The target was an anti-sigma factor antagonist from Streptosporangiaceae, and the binder was an antibody Fv.

Target sequence: MLEKTPLRTEVQSTAEGTVRLVLTGDLDYDTAAELFTLAQELFSADLRLLELDLSGLDFVDSSGVAALINVYNTARARNSAMRIIALTPYLRHLFKVTALDQVFELPPA

Starting Fv: VH: QVQLVQSGAEVKKPGSSVKVSCKASGYTISIFETHWVRQAPGQGLEWMGEIFPLRGRTDYNQRFKGRVTITADESTSTAYMELSSLRSEDTAVYYCARWGVPGLVVVLIWGQGTLVTVSS VL: DIVMTQTPLSLSVTPGQPASISCRSSQSLLNIYGKSSLHWYLQKPGQSPQLLIYEASNRFSGVPDRFSGSGSGTDFTLKISRVEAEDVGVYYCMQSLEGRLTFGQGTKLEIK

Folding the sequences together gives this model.
């Protein structure tokens, strides 16, 4: 069907220089800009570590993958880090078959 | 070394239907959307639609007026495009293409194409 | 839909000479990452399209240095510094900015 779950983002301050983003819903061509814009704002404020909780993501398309890659690249350009702290078996499989698990440090299974 | 392998060429009569398959080698499931693009003889590339198999989401080019149906079978890593009410103008090579991420670059990987000829 | 317009539609080039192909989009292809979602493909005779340039100016892996892309927003150019016999085929620009893919009409390159 054409019904889409909006992307919901929750920002949590967990430690000095560290922010956790909890993502829920769909990360796709309609919602990728919301994630990237928020990440840009966070890294512009001298964030050292962005932790991503992806356990609430139901769907990711190629636009969503591009957004994750660009957040990762933004962190590296600022000598900061992006870390995935939680994800679903669906996303773990996605990252494995695309070799993104070699780029994104994933939590233990 | 992902390859998309399509079904063989077909000759069809006007008014009938054709179903073209597109199988990803080396995968047991398809995880990215698959696009279908056609090319009439001597002409350019025309986008027909897409599917993301895990959710069965589809989006179609309205120029086909509901004649195109795109489906996927996860158990065989195969996507299908069915075009109904065939006309001579539907004679074309039909390509599948799927997004991939070689070297962190989001790009399309194309099948070899399937010639569909519609003639009396 | 975003309309892609290529010029010229046909080129006949003496081997070793340069070639230039233009692509114009009906709206800006600049994405939120500051990159243009414009890609160049070569379709050699009897083959499926193959990627040459992604995001306007980046050569894909294995593509010879004689191919270069430039432009941003709505106006893009593919250049071949010295055309070789293997470059024969039809060149397409494609946009991927919004869900739907659209293509230029194609530019047929032939050797004179």
């Amino acid at each position: 069907m054409l019904e889409k779950t909006p992307l919901r983002t929750e920002v949590q301050s967990t430690a000095e220089g560290t922010v956790r983003l909890v993502l829920t819903g769909d990360l796709d061509y309609d919602t990728a800009a919301e994630l990237f814009t928020l990440a840009q704002e966070l890294f512009s404020a001298d964030l050292r570590l962005l932790e991503l909780d992806l356990s609430g993501l139901d769907f990711v398309d190629s636009s969503g993958v591009a957004a994750l890659i660009n957040v990762y690249n933004t962190a590296r350009a600022r000598n900061s880090a992006m870390r995935i702290i939680a994800l679903t078996p669906y996303l773990r499989h996605l990252f494995k078959v695309t070799a993104l698990d070699q780029v994104f440090e994933l939590p233990p299974a | 070394q992902v390859q998309l392998v399509q079904s063989g060429a077909e000759v069809k009569k006007p008014g009938s239907s054709v179903k073209v398959s597109c199988k990803a080698s080396g995968y047991t499931i398809s995880i990215f959307e698959t696009h279908w693009v056609r090319q009439a003889p001597g002409q350019g590339l025309e986008w027909m639609g897409e599917i993301f198999p895990l959710r069965g989401r589809t989006d179609y080019n309205q120029r086909f007026k509901g004649r195109v149906t795109i489906t996927a079978d996860e158990s065989t890593s195969t996507a299908y495009m069915e075009l109904s009410s065939l006309r001579s103008e539907d004679t074309a090579v039909y390509y599948c293409a799927r997004w991939g991420v070689p070297g962190l670059v989001v790009v399309l990987i194309w099948g070899q194409g399937t010639l569909v000829t519609v003639s009396s | 839909d975003i309309v892609m317009t290529q010029t010229p539609l046909s080129l006949s080039v003496t081997p070793g000479q340069p070639a230039s192909i233009s692509c114009r989009s009906s709206q800006s292809l600049l994405n939120i990452y500051g990159k243009s979602s414009l890609h160049w493909y070569l379709q050699k005779p009897g083959q499926s399209p193959q990627l040459l340039i992604y995001e306007a100016s980046n050569r894909f892996s294995g593509v010879p240095d004689r191919f270069s892309g430039s432009g941003s927003g709505t106006d893009f150019t593919l250049k071949i510094s010295r055309v070789e016999a293997e470059d024969v085929g039809v060149y397409y620009c494609m946009q991927s900015l919004e869900g739907r893919l659209t293509f230029g009409q194609g530019t047929k390159l032939e050797i004179k």

The site was largely helical. It included Ala33 and Phe36, the stretch from Ser62 to Asn70, and a mostly nonpolar patch around Tyr90, Leu94 and Val97. Target loops added the aromatic Tyr29 and Phe59 and the acidic Asp26 and Asp61.

Binder residues are marked HC (heavy chain) or LC (light chain) and numbered sequentially along each chain, while unmarked residues belong to the target. All structures and binding outcomes here came from computation, not experiment. Each step made one substitution in the parent sequence, meaning the best design up to that point, and was compared with it.

Step 1 changed LC tyrosine 33 to alanine, and predicted affinity fell sharply. In CDR-L1, the tyrosine had rested against Phe36, Ala67 and Asn70 and hydrogen-bonded to the Ala67 backbone. The variant could not be placed reliably on the target, but a methyl group presumably could neither span these helices nor replace the bond.

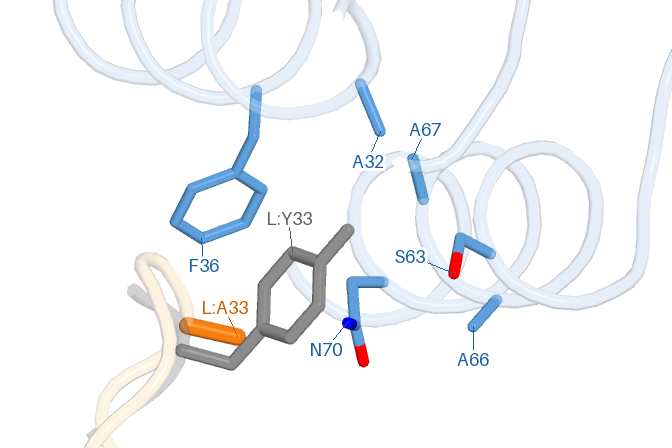
LC tyrosine 33 to alanine near Phe36, Ala67 and Asn70, with the old side chain gray, the new one orange and target residues blue. Each close-up shows one of several predicted models, with close polar atoms joined by dashes; some don't hold up in repeat predictions, and the text doesn't count them.

In step 2, HC tryptophan 99 to proline made predicted binding much weaker. The CDR-H3 tryptophan had lain against Ser62, and no dependable binding geometry emerged without it. Proline may have both left a cavity and distorted the loop.

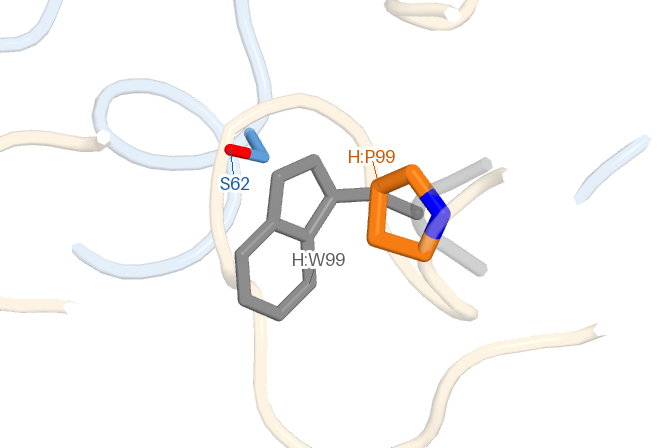
HC tryptophan 99 to proline beside Ser62, with the variant overlaid on the earlier pose.

Step 3, LC isoleucine 32 to tyrosine, left predicted affinity about level. Isoleucine had touched only Ala33, whereas the ring also reached Ala32 and Phe36. However, neighbouring LC Tyr33 lost its hydrogen bond to Ala67, which may have offset the gains. The parent sequence was retained.

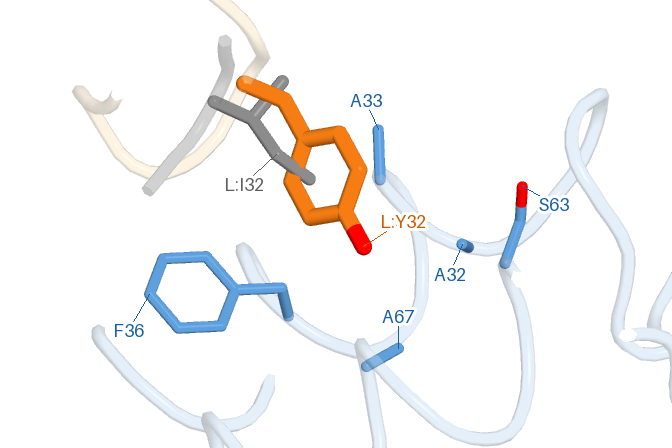
LC isoleucine 32 to tyrosine, with Ala32, Ala33 and Phe36.

Changing HC arginine 57 to tryptophan in step 4 had a neutral predicted effect. This CDR-H2 arginine had no consistent partner at that stage, while tryptophan met Leu2, Glu3, Lys4 and Phe59. Much of that surface lay at the target's N-terminus, which was perhaps too mobile to reward packing. Arginine stayed.

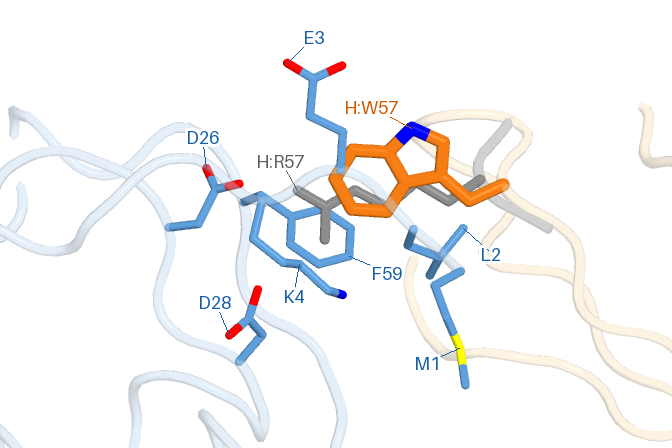
HC arginine 57 to tryptophan, with Leu2, Glu3, Lys4 and Phe59.

Step 5, HC leucine 54 to proline, was predicted to boost binding greatly. Leucine had leaned on Tyr90, and proline sat against Phe59 instead. HC Phe32 and HC Glu33 both gained contact with Asp61, and the glutamate added a hydrogen bond to the Ser62 backbone. That bond had also appeared in steps 3 and 4 without net benefit, so it was unlikely to be the whole explanation. The compact, rigid proline may have shaped CDR-H2 for a closer fit. This variant became the parent sequence.

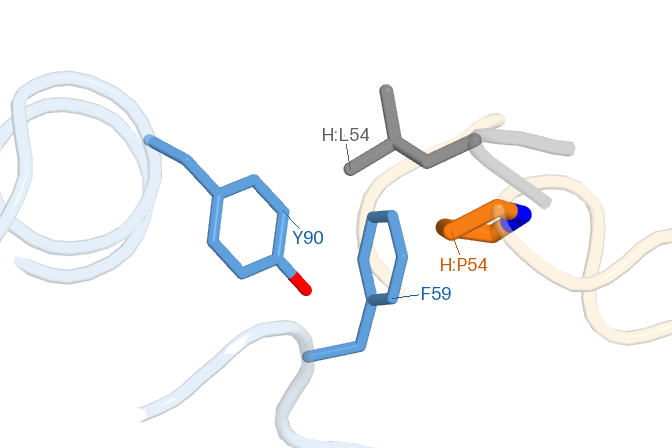
HC leucine 54 to proline, with Phe59 and Tyr90.

Step 6 took HC arginine 55 to glycine, with a strongly negative predicted effect. Arginine had formed salt bridges with Asp26 and Asp58, hydrogen-bonded to Thr5 and lain along Phe59. Glycine kept none of this, and HC Phe32 and HC Glu33 lost contacts too. A long, positive side chain appeared well matched to this acidic edge.

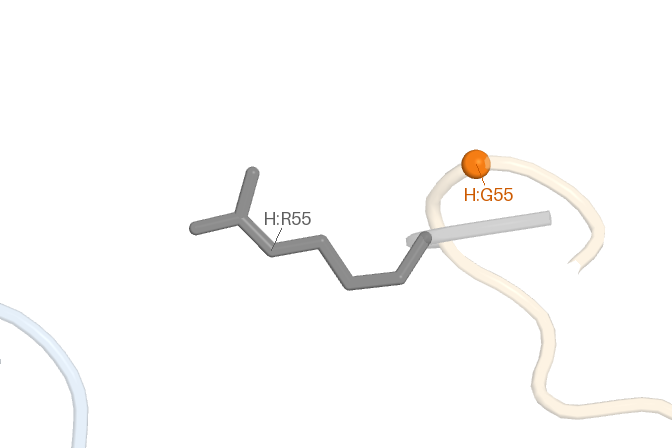
HC arginine 55 to glycine, with the old binder overlaid on the new pose and no target residue close enough to draw.

With HC phenylalanine 32 to leucine in step 7, predicted affinity rose. The CDR-H1 ring had contacted Asp61, Ser62, Val65 and Thr98, whereas leucine contacted Asp61 and Leu94. A branched aliphatic group possibly fitted beside Leu94 more comfortably, despite its narrower reach. The substitution was carried forward.

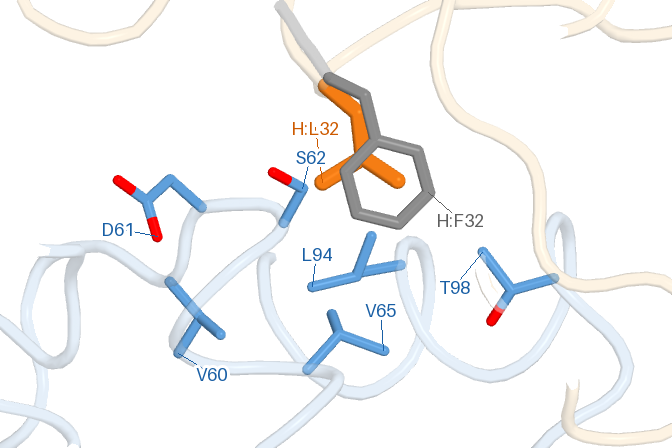
HC phenylalanine 32 to leucine among Asp61, Ser62, Val65, Leu94 and Thr98.

Step 8, HC valine 101 to tyrosine, made no appreciable difference to predicted binding. Tyrosine kept the Thr98 contact and extended to Val65 and Ile69. Elsewhere in CDR-H3, HC Leu104 gained Tyr72 while HC Val106 lost Ala66, suggesting that the loop had redistributed its packing. Valine was kept.

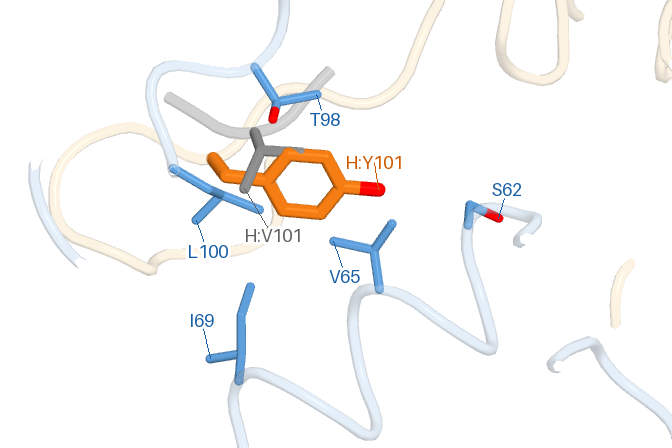
HC valine 101 to tyrosine, with Val65, Ile69 and Thr98.

Step 9 changed LC glycine 99 to arginine, and the variant was expected to be a stronger binder. Glycine in CDR-L3 had only grazed Tyr29, but arginine packed against it. No salt bridge to nearby Asp30 appeared, so the benefit probably came from covering the aromatic ring, a surface that suits arginine's flat, charged tip. LC Arg99 joined the parent sequence.

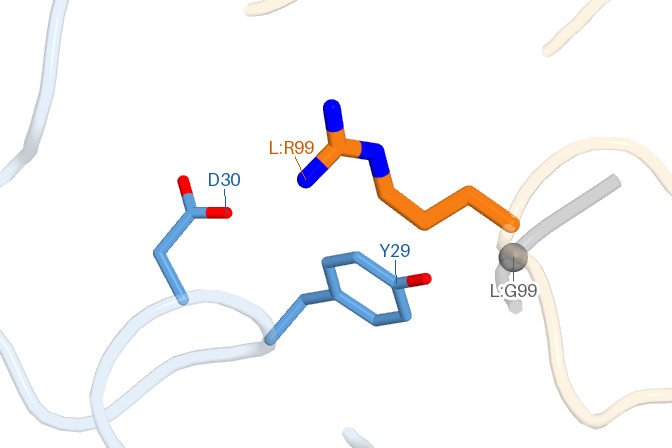
LC glycine 99 to arginine, with Tyr29 and Asp30.

In step 10, HC glutamate 33 to threonine was predicted to diminish binding severely. Although close to the like-charged Asp61, glutamate had packed against it and Ser62, hydrogen-bonding to both the side chain and backbone of the serine. Threonine made no lasting contact, and a salt bridge that HC Arg57 had by then formed with Asp61 also vanished. New LC contacts with Phe36, Tyr29 and Asp30 did not compensate. The hydrogen bonds apparently outweighed any charge repulsion.

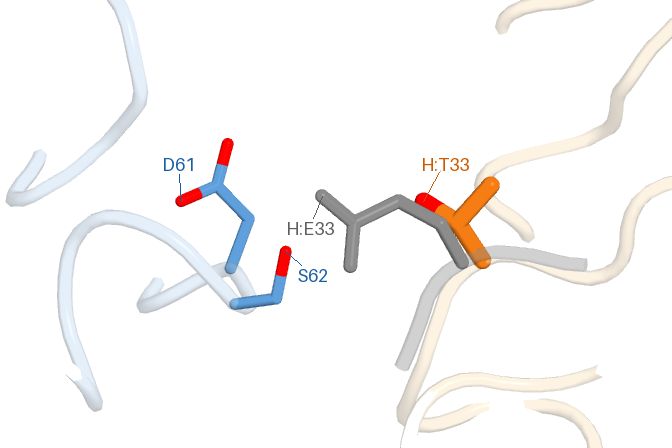
HC glutamate 33 to threonine, with Asp61 and Ser62.

After LC leucine 97 to valine in step 11, predicted affinity was essentially unchanged. Both residues merely brushed Tyr29, so shortening the side chain probably had little to disturb. The parent sequence stood.

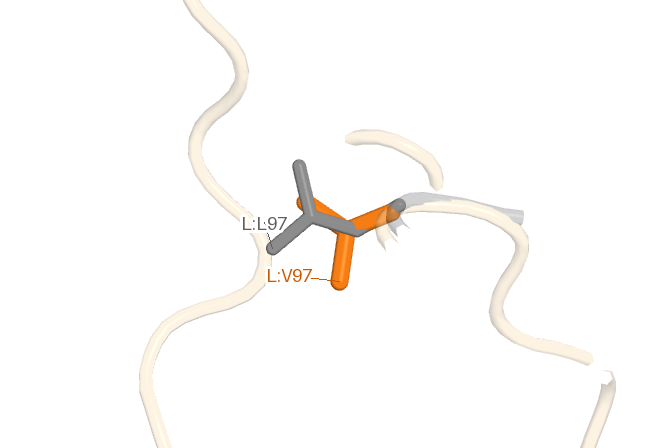
LC leucine 97 to valine, with no target residue near enough to show.

Step 12 changed HC isoleucine 31 to tryptophan, and predicted binding stayed about the same. Isoleucine had contacted Tyr90, His93 and Leu94. Tryptophan kept Tyr90 and His93 and hydrogen-bonded to the histidine, but gave up Leu94, while LC Lys35 gained a hydrogen bond to Asn70. The polar gains may only have balanced the lost nonpolar contact, and the substitution was not adopted.

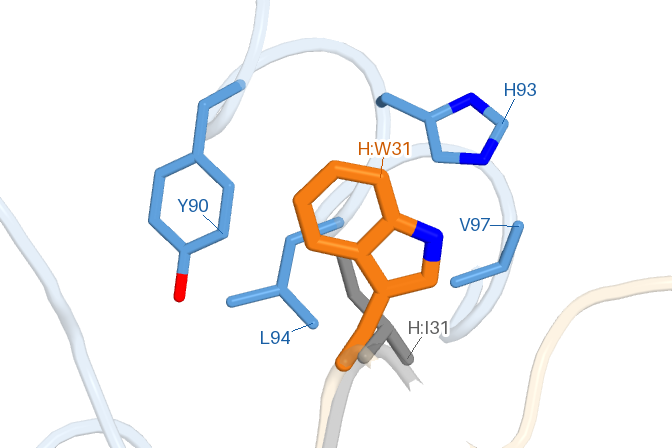
HC isoleucine 31 to tryptophan, with Tyr90, His93 and Leu94.

For step 13, HC proline 54 to isoleucine, the predicted effect was negative. Proline by then touched both Phe59 and Tyr90, and so did isoleucine. The losses lay elsewhere in CDR-H2, where HC Phe52 left Val60 and HC Arg57 lost its salt bridge with Asp61. Together with step 5, this suggested that proline mattered for loop shape more than for its own contacts.

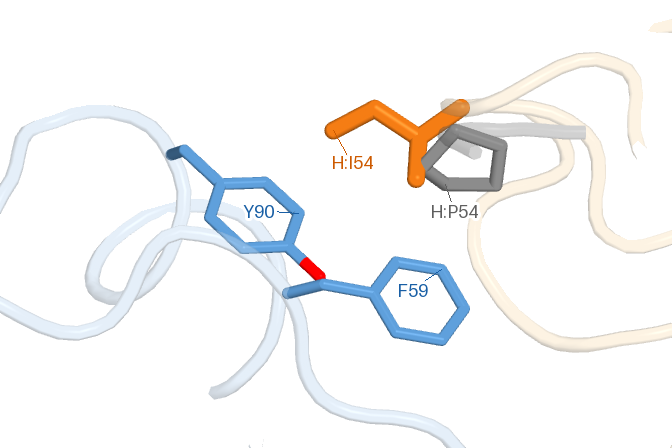
HC proline 54 to isoleucine, with Phe59 and Tyr90.

Step 14, HC leucine 32 to threonine, gave weaker predicted binding. Where leucine had packed against Asp61 and Leu94, threonine scarcely reached Leu94. HC Pro54 also lost Tyr90, and new contacts from HC Arg55 to Asp58 and HC Leu104 to Ile69 did not make up the difference. Threonine was plausibly too small and polar for a space in which phenylalanine had been too bulky.

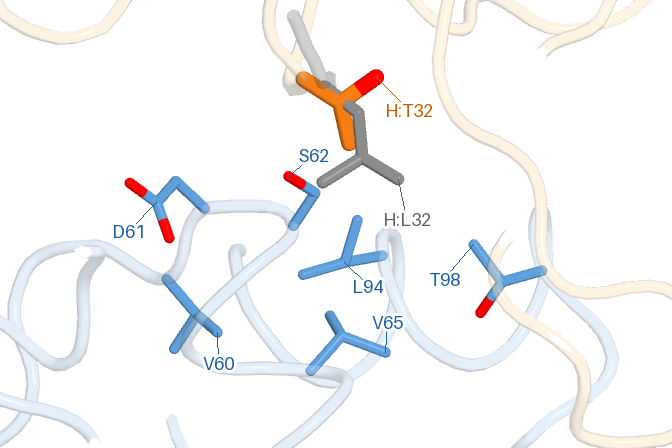
HC leucine 32 to threonine, with Asp61, Val65 and Leu94.

In step 15, HC tyrosine 27 to isoleucine left predicted affinity steady and was not carried forward. Either side chain lay against Val97, which implied that this CDR-H1 contact needed neither the ring nor its hydroxyl.

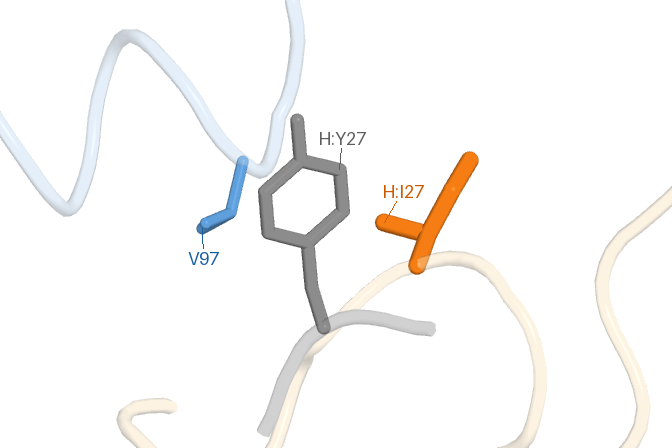
HC tyrosine 27 to isoleucine beside Val97, with the old binder overlaid on the new pose.

Step 16 took HC tyrosine 27 to valine, and the predicted effect was again neutral. Valine also maintained the Val97 contact, so a modest nonpolar surface seemed sufficient. Tyrosine remained.

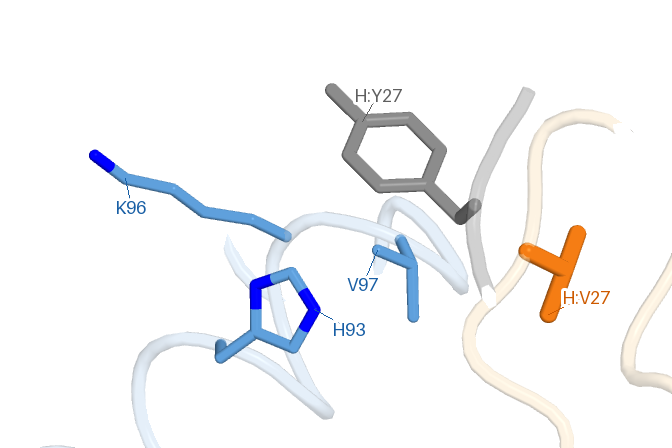
HC tyrosine 27 to valine, with His93, Lys96 and Val97.

The best design overall combined HC leucine 54 to proline, HC phenylalanine 32 to leucine and LC glycine 99 to arginine. It was expected to be a far stronger binder than the starting Fv, and its interface was modelled with confidence.

Final Fv: VH: QVQLVQSGAEVKKPGSSVKVSCKASGYTISILETHWVRQAPGQGLEWMGEIFPPRGRTDYNQRFKGRVTITADESTSTAYMELSSLRSEDTAVYYCARWGVPGLVVVLIWGQGTLVTVSS VL: DIVMTQTPLSLSVTPGQPASISCRSSQSLLNIYGKSSLHWYLQKPGQSPQLLIYEASNRFSGVPDRFSGSGSGTDFTLKISRVEAEDVGVYYCMQSLERRLTFGQGTKLEIK

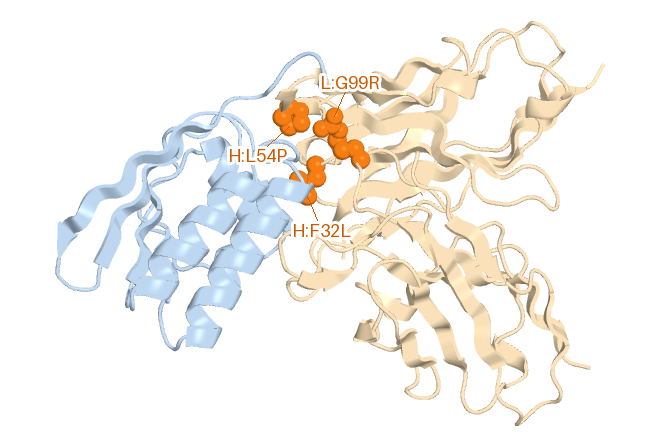
The whole final complex, with the target pale blue, the binder pale orange and side chains that differ from the start as orange spheres.

Against this target, the predictions favored a binder anchored by HC Glu33 hydrogen-bonding to Ser62, HC Arg55 pairing with Asp26, and LC Tyr33 lying across Phe36, Ala67 and Asn70. The bulky HC Trp99 also appeared important, although it was compared only with proline, which alters the backbone as well. Around these anchors, they favored a rigid proline at HC 54, a medium-sized aliphatic residue at HC 32 facing Leu94, and an arginine at LC 99 reaching Tyr29.

The changes to avoid, by these predictions, were shortening the anchors, giving up HC Pro54 and placing a small polar residue at HC 32. HC 27 and LC 97 tolerated smaller nonpolar side chains. Larger aromatics at LC 32, HC 31, HC 57 and HC 101 made new contacts but brought no clear gain in predicted affinity.